Variants of a minibinder against a Bactrocera C-type lectin

The binder covers a helix on the target, rich in aromatic residues, and the neighbouring loops, where hydrophobic side chains lie among charged ones. The target is C-type lectin 37Db isoform X2 from Bactrocera, possibly a single domain of it, and the minibinder has 71 residues. However plausible, the structures and binding effects described here are computed, not measured.

Target sequence: MQLANLFLLIFVIQIYNLEADDPEYETSSFNRDGIVFSVGEMNWFAAYGFCTQLGMKLLTLQSSVDNEVFKKIAEHYKLQEKYYWLAANRLEDDVTFRWGLRGPPLSFGNWILGQPDNTEEVERCVRAEENHEWDDEDCFTKHFVICHY

Starting binder sequence: MRRLEPGADLKVVIPRDEDGEAYVLLIPADTPEEDLPPEAVVIEADLLTPKEKAFLREQAKKGNVRLAPAQ

Predicted complex (target, then binder):
Amino acid sequence: MQLANLFLLIFVIQIYNLEADDPEYETSSFNRDGIVFSVGEMNWFAAYGFCTQLGMKLLTLQSSVDNEVFKKIAEHYKLQEKYYWLAANRLEDDVTFRWGLRGPPLSFGNWILGQPDNTEEVERCVRAEENHEWDDEDCFTKHFVICHY
Amino acid sequence: MRRLEPGADLKVVIPRDEDGEAYVLLIPADTPEEDLPPEAVVIEADLLTPKEKAFLREQAKKGNVRLAPAQ
């Protein structure tokens, strides 16, 4: 990737260590690794590919511990008014949500009450809204990106 | 860039248009790196299942995805 091309994108990379002695942090998916936040929005495929090319994962919350640690990170960085993509999608079979492409099925969910509802049977991707709860969404809508290890 | 024919295996690239907006483009899976759009993010064919590829082709019919050559 050429550095000159990156100058046309607003992009924020942060190396993050939320709380060095927090036991929840150490057992979460956010331990010891950096976190990347996009400044701009993009569709789900762009978000997934971007994180993958960095050697990272698009936001993946495998447990309630992951979810609680992520909420602390999101509050710290003032993400309350932004929608962001999760790696969760049902692209393969339109039924089973999985993490990323060729990833495992979801074992945890933080869905908005009544979701997922498969509105118009086209919502195959998952976003976190401003209160960090999940909604299914059209994969071609533009949202913010969070990559982690 | 070579046309993506019906039935051909595909991969995804995410180029940017003249306004800097990212879009989804389906190209032949065997497209060499030298023919890729500059700055494009790539999702290689082996990361996609046949059903995911079929979904993407259906989305191209709806205008949410472009087929090579990009127009």

At the outset, binder strand residues I14 and V41 lie against the target helix, while the binder's own helix meets target F45, L91, E92, R124 and F140. Every edit is to the binder. Each variant is compared with the reference, the best design so far, which is initially the starting binder.

The I14→F/R16→Q mutant is predicted to bind the target less avidly than the reference. Binder I14 rests on target F45 and A46, while loop residue R16 only grazes target L9. The variant cannot be placed reliably on the target. A phenyl ring may be too bulky at position 14, but the effects of the two edits cannot be separated.

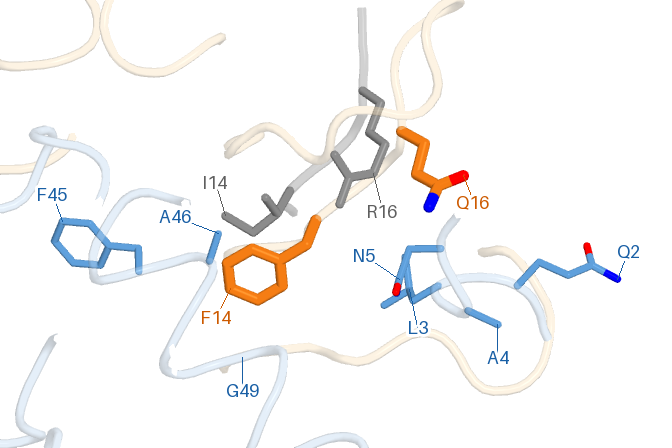
I14→F/R16→Q near target F45, A46 and G49, with old side chains in gray, new ones in orange and target residues in blue. Dashes in these pictures mark polar contacts in a single prediction; the text goes by what most predictions agree on, which may be fewer bonds.

In this binder, R16→A is predicted to reduce binding. The edit trims a long, charged loop side chain to a methyl group, and no dependable binding arrangement emerges. The arginine's marginal contact with target L9 does not explain the loss.

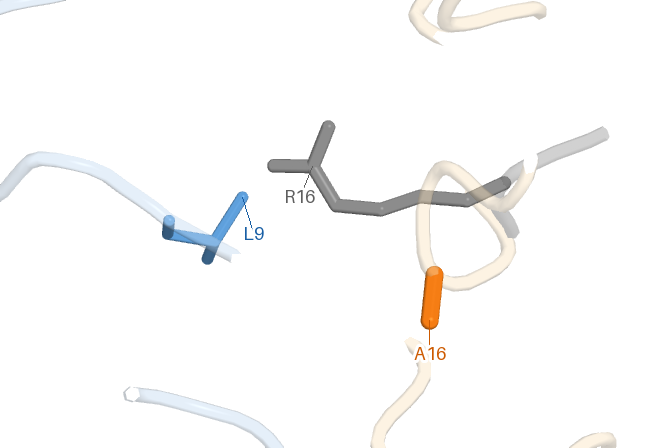
R16→A, overlaid on the reference pose, with target L9.

The predicted bottom line on Q59→Y is much poorer binding. Q59, in the binder helix, lies against target F140, whereas the tyrosine variant has no well-defined placement. Aromatic rings can pair favorably, but a rigid ring may not fit where the flexible glutamine does.

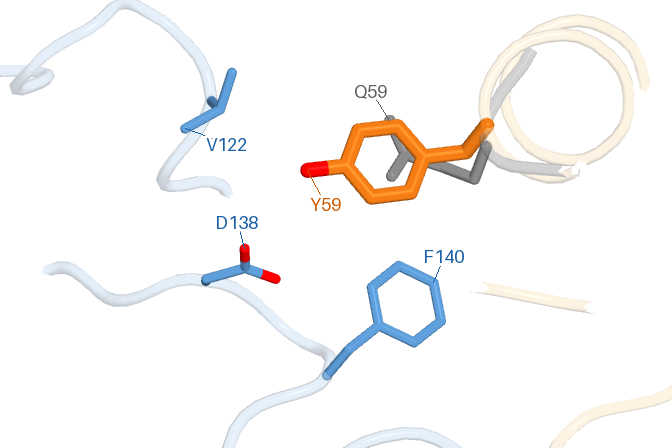
Q59→Y, overlaid on the reference pose, with target V122, D138 and F140.

F55→Y likely makes the design a tighter binder than the reference, as modelled. This helix residue keeps its contacts with target L91, R124 and F140 and adds target F45, while binder K51 reaches target D93. Tyrosine retains the ring and adds a hydroxyl, which plausibly suits a site that is partly hydrophobic and partly polar. The variant becomes the reference.

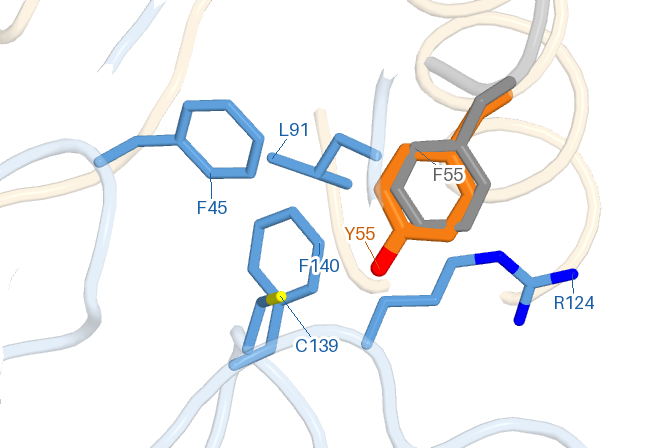
F55→Y among target F45, L91, R124, C139 and F140.

Once E52→N is made, the computed interaction with the target is severely undermined. In the binder helix, E52 touches target L91 and E92 and hydrogen bonds to the latter's backbone. Asparagine bonds instead to target R124 and the backbone of target L91. The binder shifts, and its D46, L48 and K51 lose contacts with target R102, L101 and D93, respectively. The new hydrogen bonds appear to come at the expense of the surrounding fit.

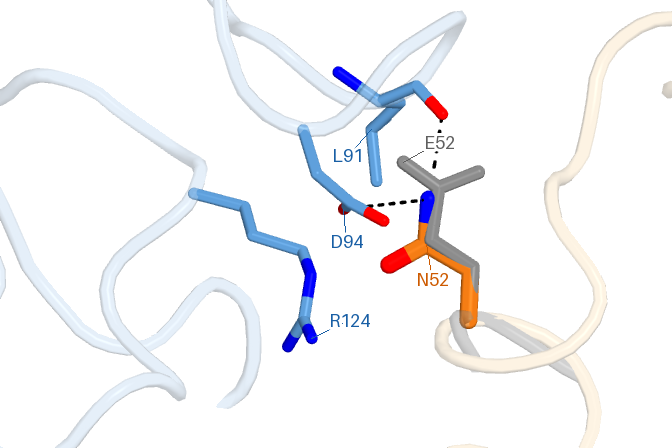
E52→N with target L91, D94 and R124, the reference binder overlaid on the new pose.

The I27→V/E39→G mutant is expected to bind far more avidly than the reference. Binder position 27, in the second strand, makes no lasting target contact with either side chain, and glycine removes the contact of loop residue E39 with target Q2. Binder V24 picks up target F45, while binder Y55 loses target F45 and F140 and binder K51 loses target D93. These changes do not account for so large a gain, which may involve loop flexibility, charge or internal packing. Both edits are carried forward.

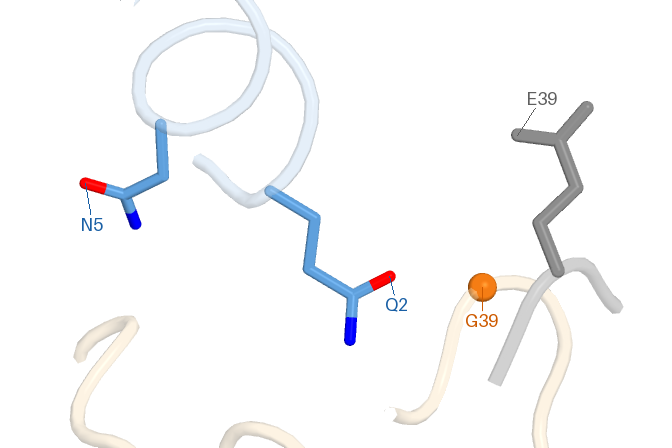
E39→G with target Q2 and N5.

In this binder, E21→N/V41→I reduces predicted binding. The salt bridge from binder loop residue E21 to target K142 becomes a hydrogen bond, and strand position 41 trades target Q53 for F50 while keeping G49. Binder T49 and E52 gain contacts around target L101 and R102, but binder D46 loses its backbone hydrogen bond to that arginine. Either the missing charge pair or the larger strand residue could be responsible.

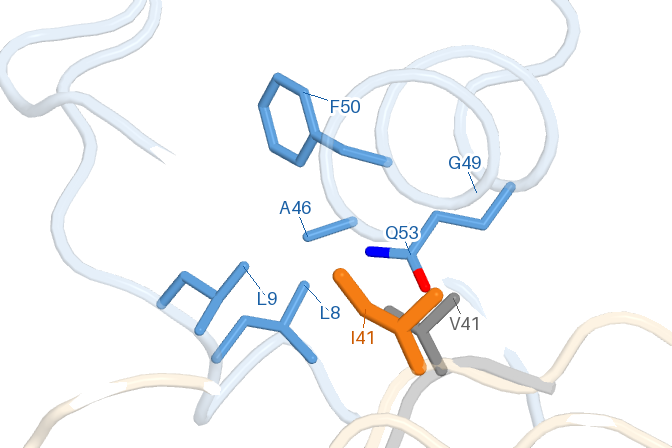
V41→I with target A46, G49, F50 and Q53.

For R16→A/A40→I, the prediction is much poorer binding. Both loop positions gain contact: binder A16 meets target L9 where arginine has no steady partner, and binder I40 presses on target Q53, which alanine only brushes. The binder also moves on the target, so added local contact need not mean a better overall fit. R16→A alone is unfavorable in the starting binder and may contribute here.

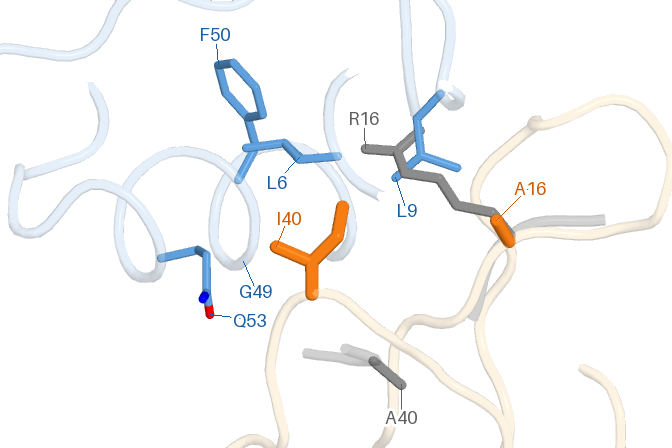
R16→A/A40→I with target L9, F50 and Q53, the reference binder overlaid on the new pose.

P15→G/E21→R is predicted to make the design a far looser binder than the reference. Binder P15 has no persistent target contact, binder E21 pairs with target K142, and the variant's position on the target is uncertain. Arginine could repel that lysine, and glycine could slacken a loop that proline restrains, but neither effect is isolated.

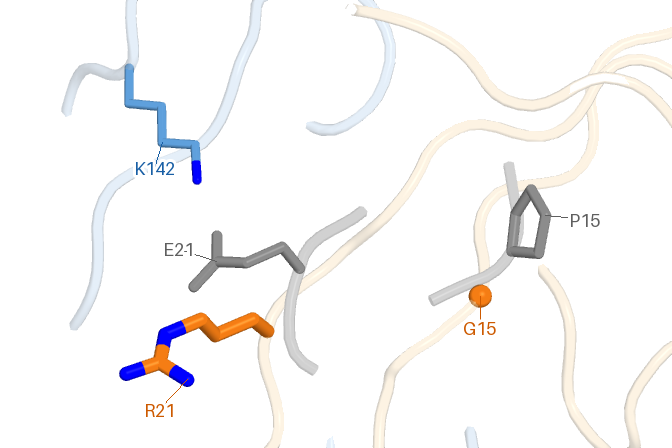
P15→G/E21→R with target K142.

Once R16→P is made, the modelled interaction is greatly weakened. Binder R16 has no steady target partner in the reference, and the variant has no reliable placement, so the contacts offer no explanation. Proline restricts the backbone and, directly after binder P15, may distort the loop.

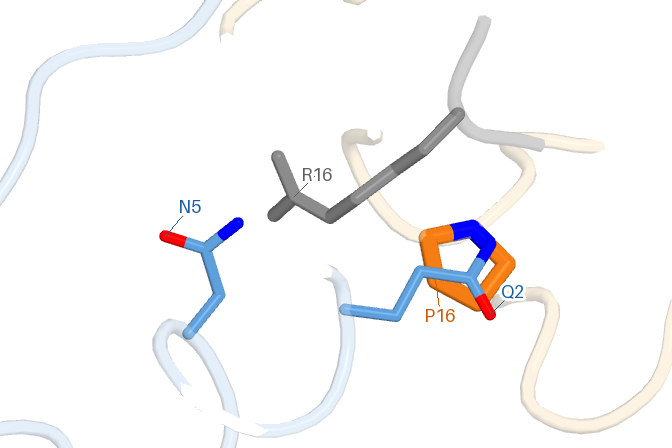
R16→P, overlaid on the reference pose, with target Q2 and N5.

The K51→E mutant is expected to bind about as well as the reference, which is retained. Both side chains lie against target E92 from the binder helix, although glutamate brings like charges together. Binder Y55 regains target F140, which may offset the repulsion, or charge may simply matter little at this position.

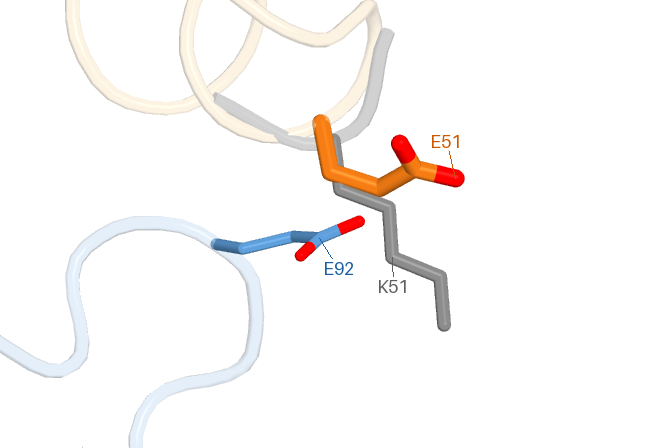
K51→E beside target E92.

In this binder, G20→V is predicted to reduce binding sharply. The loop glycine makes no sustained contact with the target, yet the valine variant finds no convincing pose. Glycine allows backbone angles that a branched residue resists, so the cause may lie in the shape of the loop.

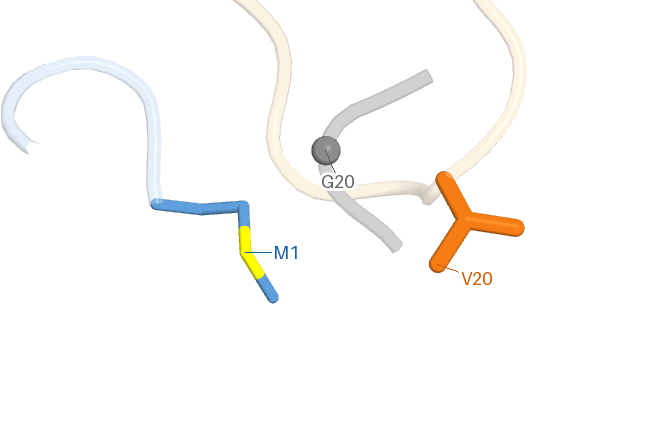
G20→V, overlaid on the reference pose, with target M1.

The computed bottom line on L56→Y is poorer binding. This helix position touches target F45 before and after, but the binder shifts. Its R16 gains hydrogen bonds to target Q53 and the G49 backbone, while its I14 and V41 lose target A46 and G49, respectively, and its E21 loses the salt bridge to target K142. The larger ring may be accommodated only by displacing the binder.

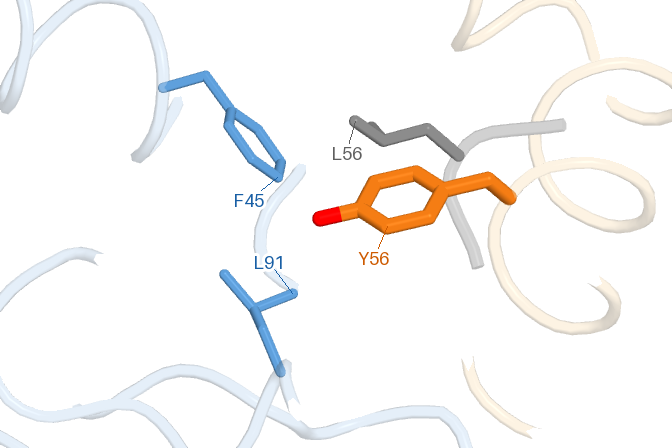
L56→Y with target F45 and L91.

A22→L/T49→S likely yields a tighter binder than the reference, according to the prediction. Both edits are in loops. Binder A22 scarcely reaches target N43 and A46, whereas leucine settles against target A46 and F50. Serine keeps threonine's contact with target E92 and adds a hydrogen bond to its backbone. As the pose adjusts, binder I14 moves from target F45 and A46 to G49, binder R16 bonds to target Q53, binder V41 gains target T52, and the salt bridge to target K142 is lost. Better hydrophobic coverage and the new hydrogen bonds may both help, and the pair enters the reference.

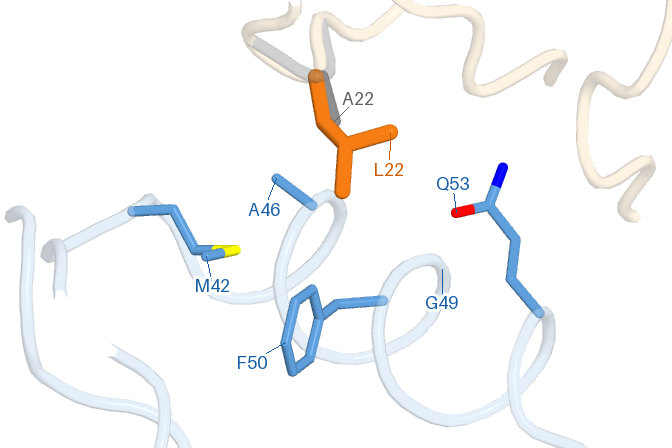
A22→L with target A46, G49 and F50, the previous binder overlaid on the new pose.

Once L47→W/L56→I is made, the predicted interaction is badly undermined. Binder loop residue L47 forms a backbone hydrogen bond to target R102, whereas tryptophan only skims target Y48 and R102. Binder position 56 still touches target F45. The lost bond may matter, as may isoleucine's branching close to the helix backbone, but neither edit can be singled out.

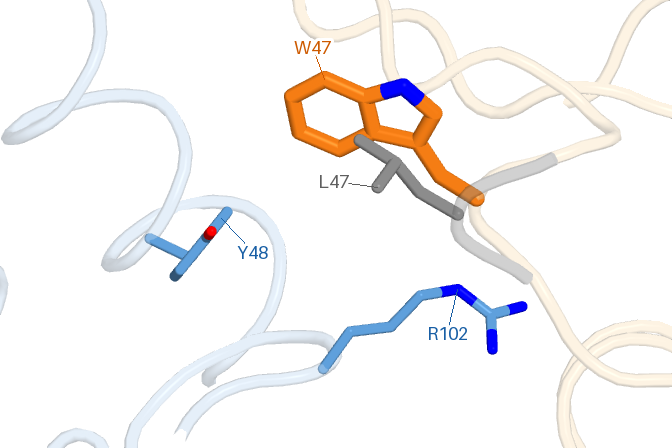
L47→W with target Y48 and R102.

The E52→A mutant is predicted to bind more avidly than the reference, and replaces it. Alanine keeps the contact with target L91 and gives up target E92. Binder S49 gains a hydrogen bond to the target L91 backbone, and binder V24 meets target F140. Binder L47 loses its bond to target R102, and binder K51 touches target D94 without its former salt bridge. Removing an acid beside an acidic target loop may help, but asparagine also removes it and fares badly in an earlier reference. Alanine's small size and preference for helices therefore probably matter too.

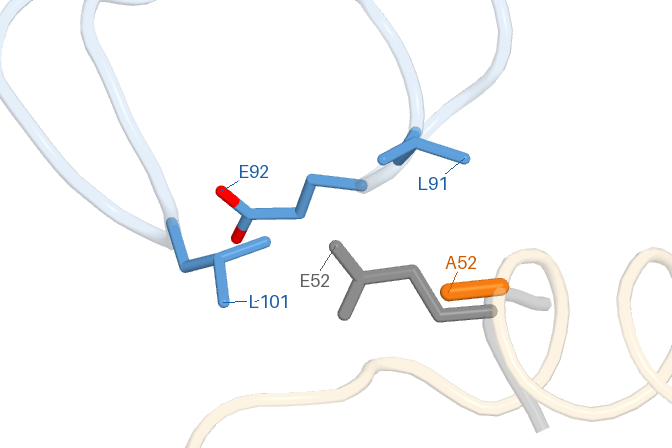
E52→A with target L91, E92 and L101.

In this binder, K51→I/L56→R greatly reduces computed binding. In the reference helix, K51 lies against target D93 and D94, and L56 against target F45 and F140; the variant cannot be positioned with confidence. The edits put a hydrophobic group beside acids and a charge into a hydrophobic patch, and either mismatch could be costly.

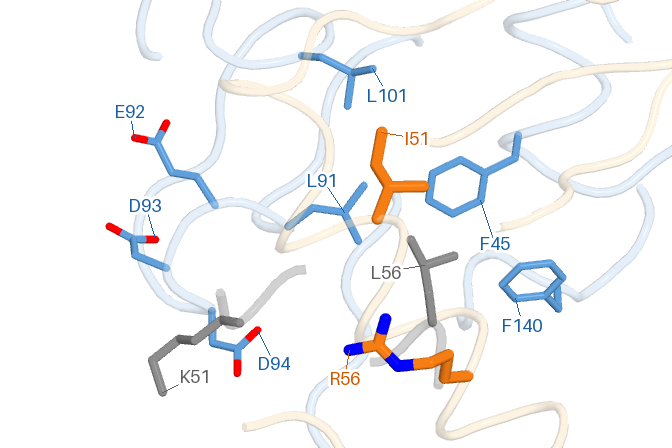
K51→I/L56→R, overlaid on the reference pose, with target F45, D93, D94 and F140.

For Q59→S, the prediction is that binding is essentially unaffected. Serine keeps the contact with target F140 but loses glutamine's hydrogen bond to target D138. Binder V24 gains target F45, and binder K51 recovers its salt bridge with target D94. The lost hydrogen bond seems dispensable or compensated, and the reference keeps Q59.

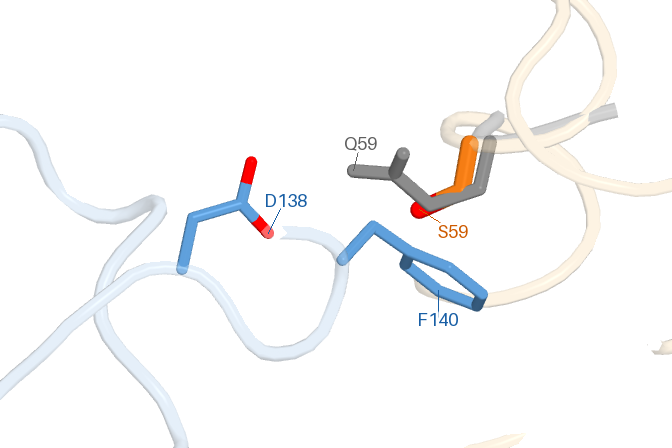
Q59→S with target D138 and F140.

The best design overall carries A22→L/I27→V/E39→G/T49→S/E52→A/F55→Y. It is predicted to bind far better than the starting binder, and its interface is modelled with confidence.

Final binder sequence: MRRLEPGADLKVVIPRDEDGELYVLLVPADTPEEDLPPGAVVIEADLLSPKAKAYLREQAKKGNVRLAPAQ

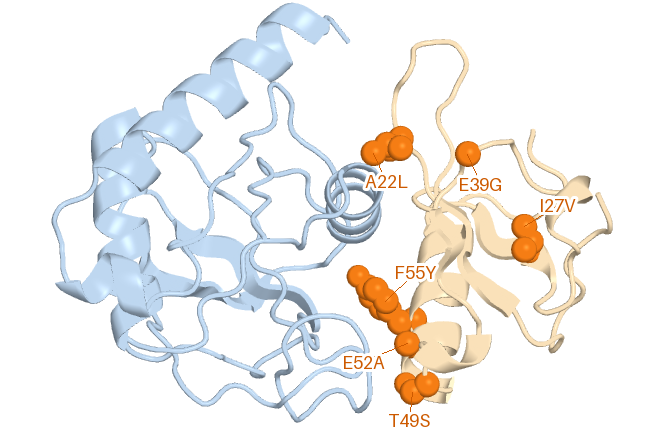
The final complex, with the target in pale blue, the binder in pale orange and side chains that differ from the start as orange spheres.

The predictions favor a binder that covers the target helix with aliphatic side chains: L22 on target A46 and F50, I14 and V41 around target G49, and I43 on target Y48 and L101. Binder R16 adds a hydrogen bond to target Q53. In the binder helix, they favor tyrosine at 55, which in the final model lies among target L91, R124 and F140 and hydrogen bonds to target D138 and the C139 backbone, and leucine at 56, against target F45 and F140. Binder V24, Q59, N64 and V65 also surround target F140, and binder K62 pairs with target E121. Small residues, serine at binder position 49 and alanine at 52, suit the target loop at L91 and E92. Binder V27 and G39 are favored as a pair, although neither steadily touches the target.

The predictions tolerate glutamate at binder position 51 and serine at 59. They argue against tyrosine at 56 or 59, asparagine at 52, and the tested replacements of binder R16 and G20, even where those loop residues have little contact with the target.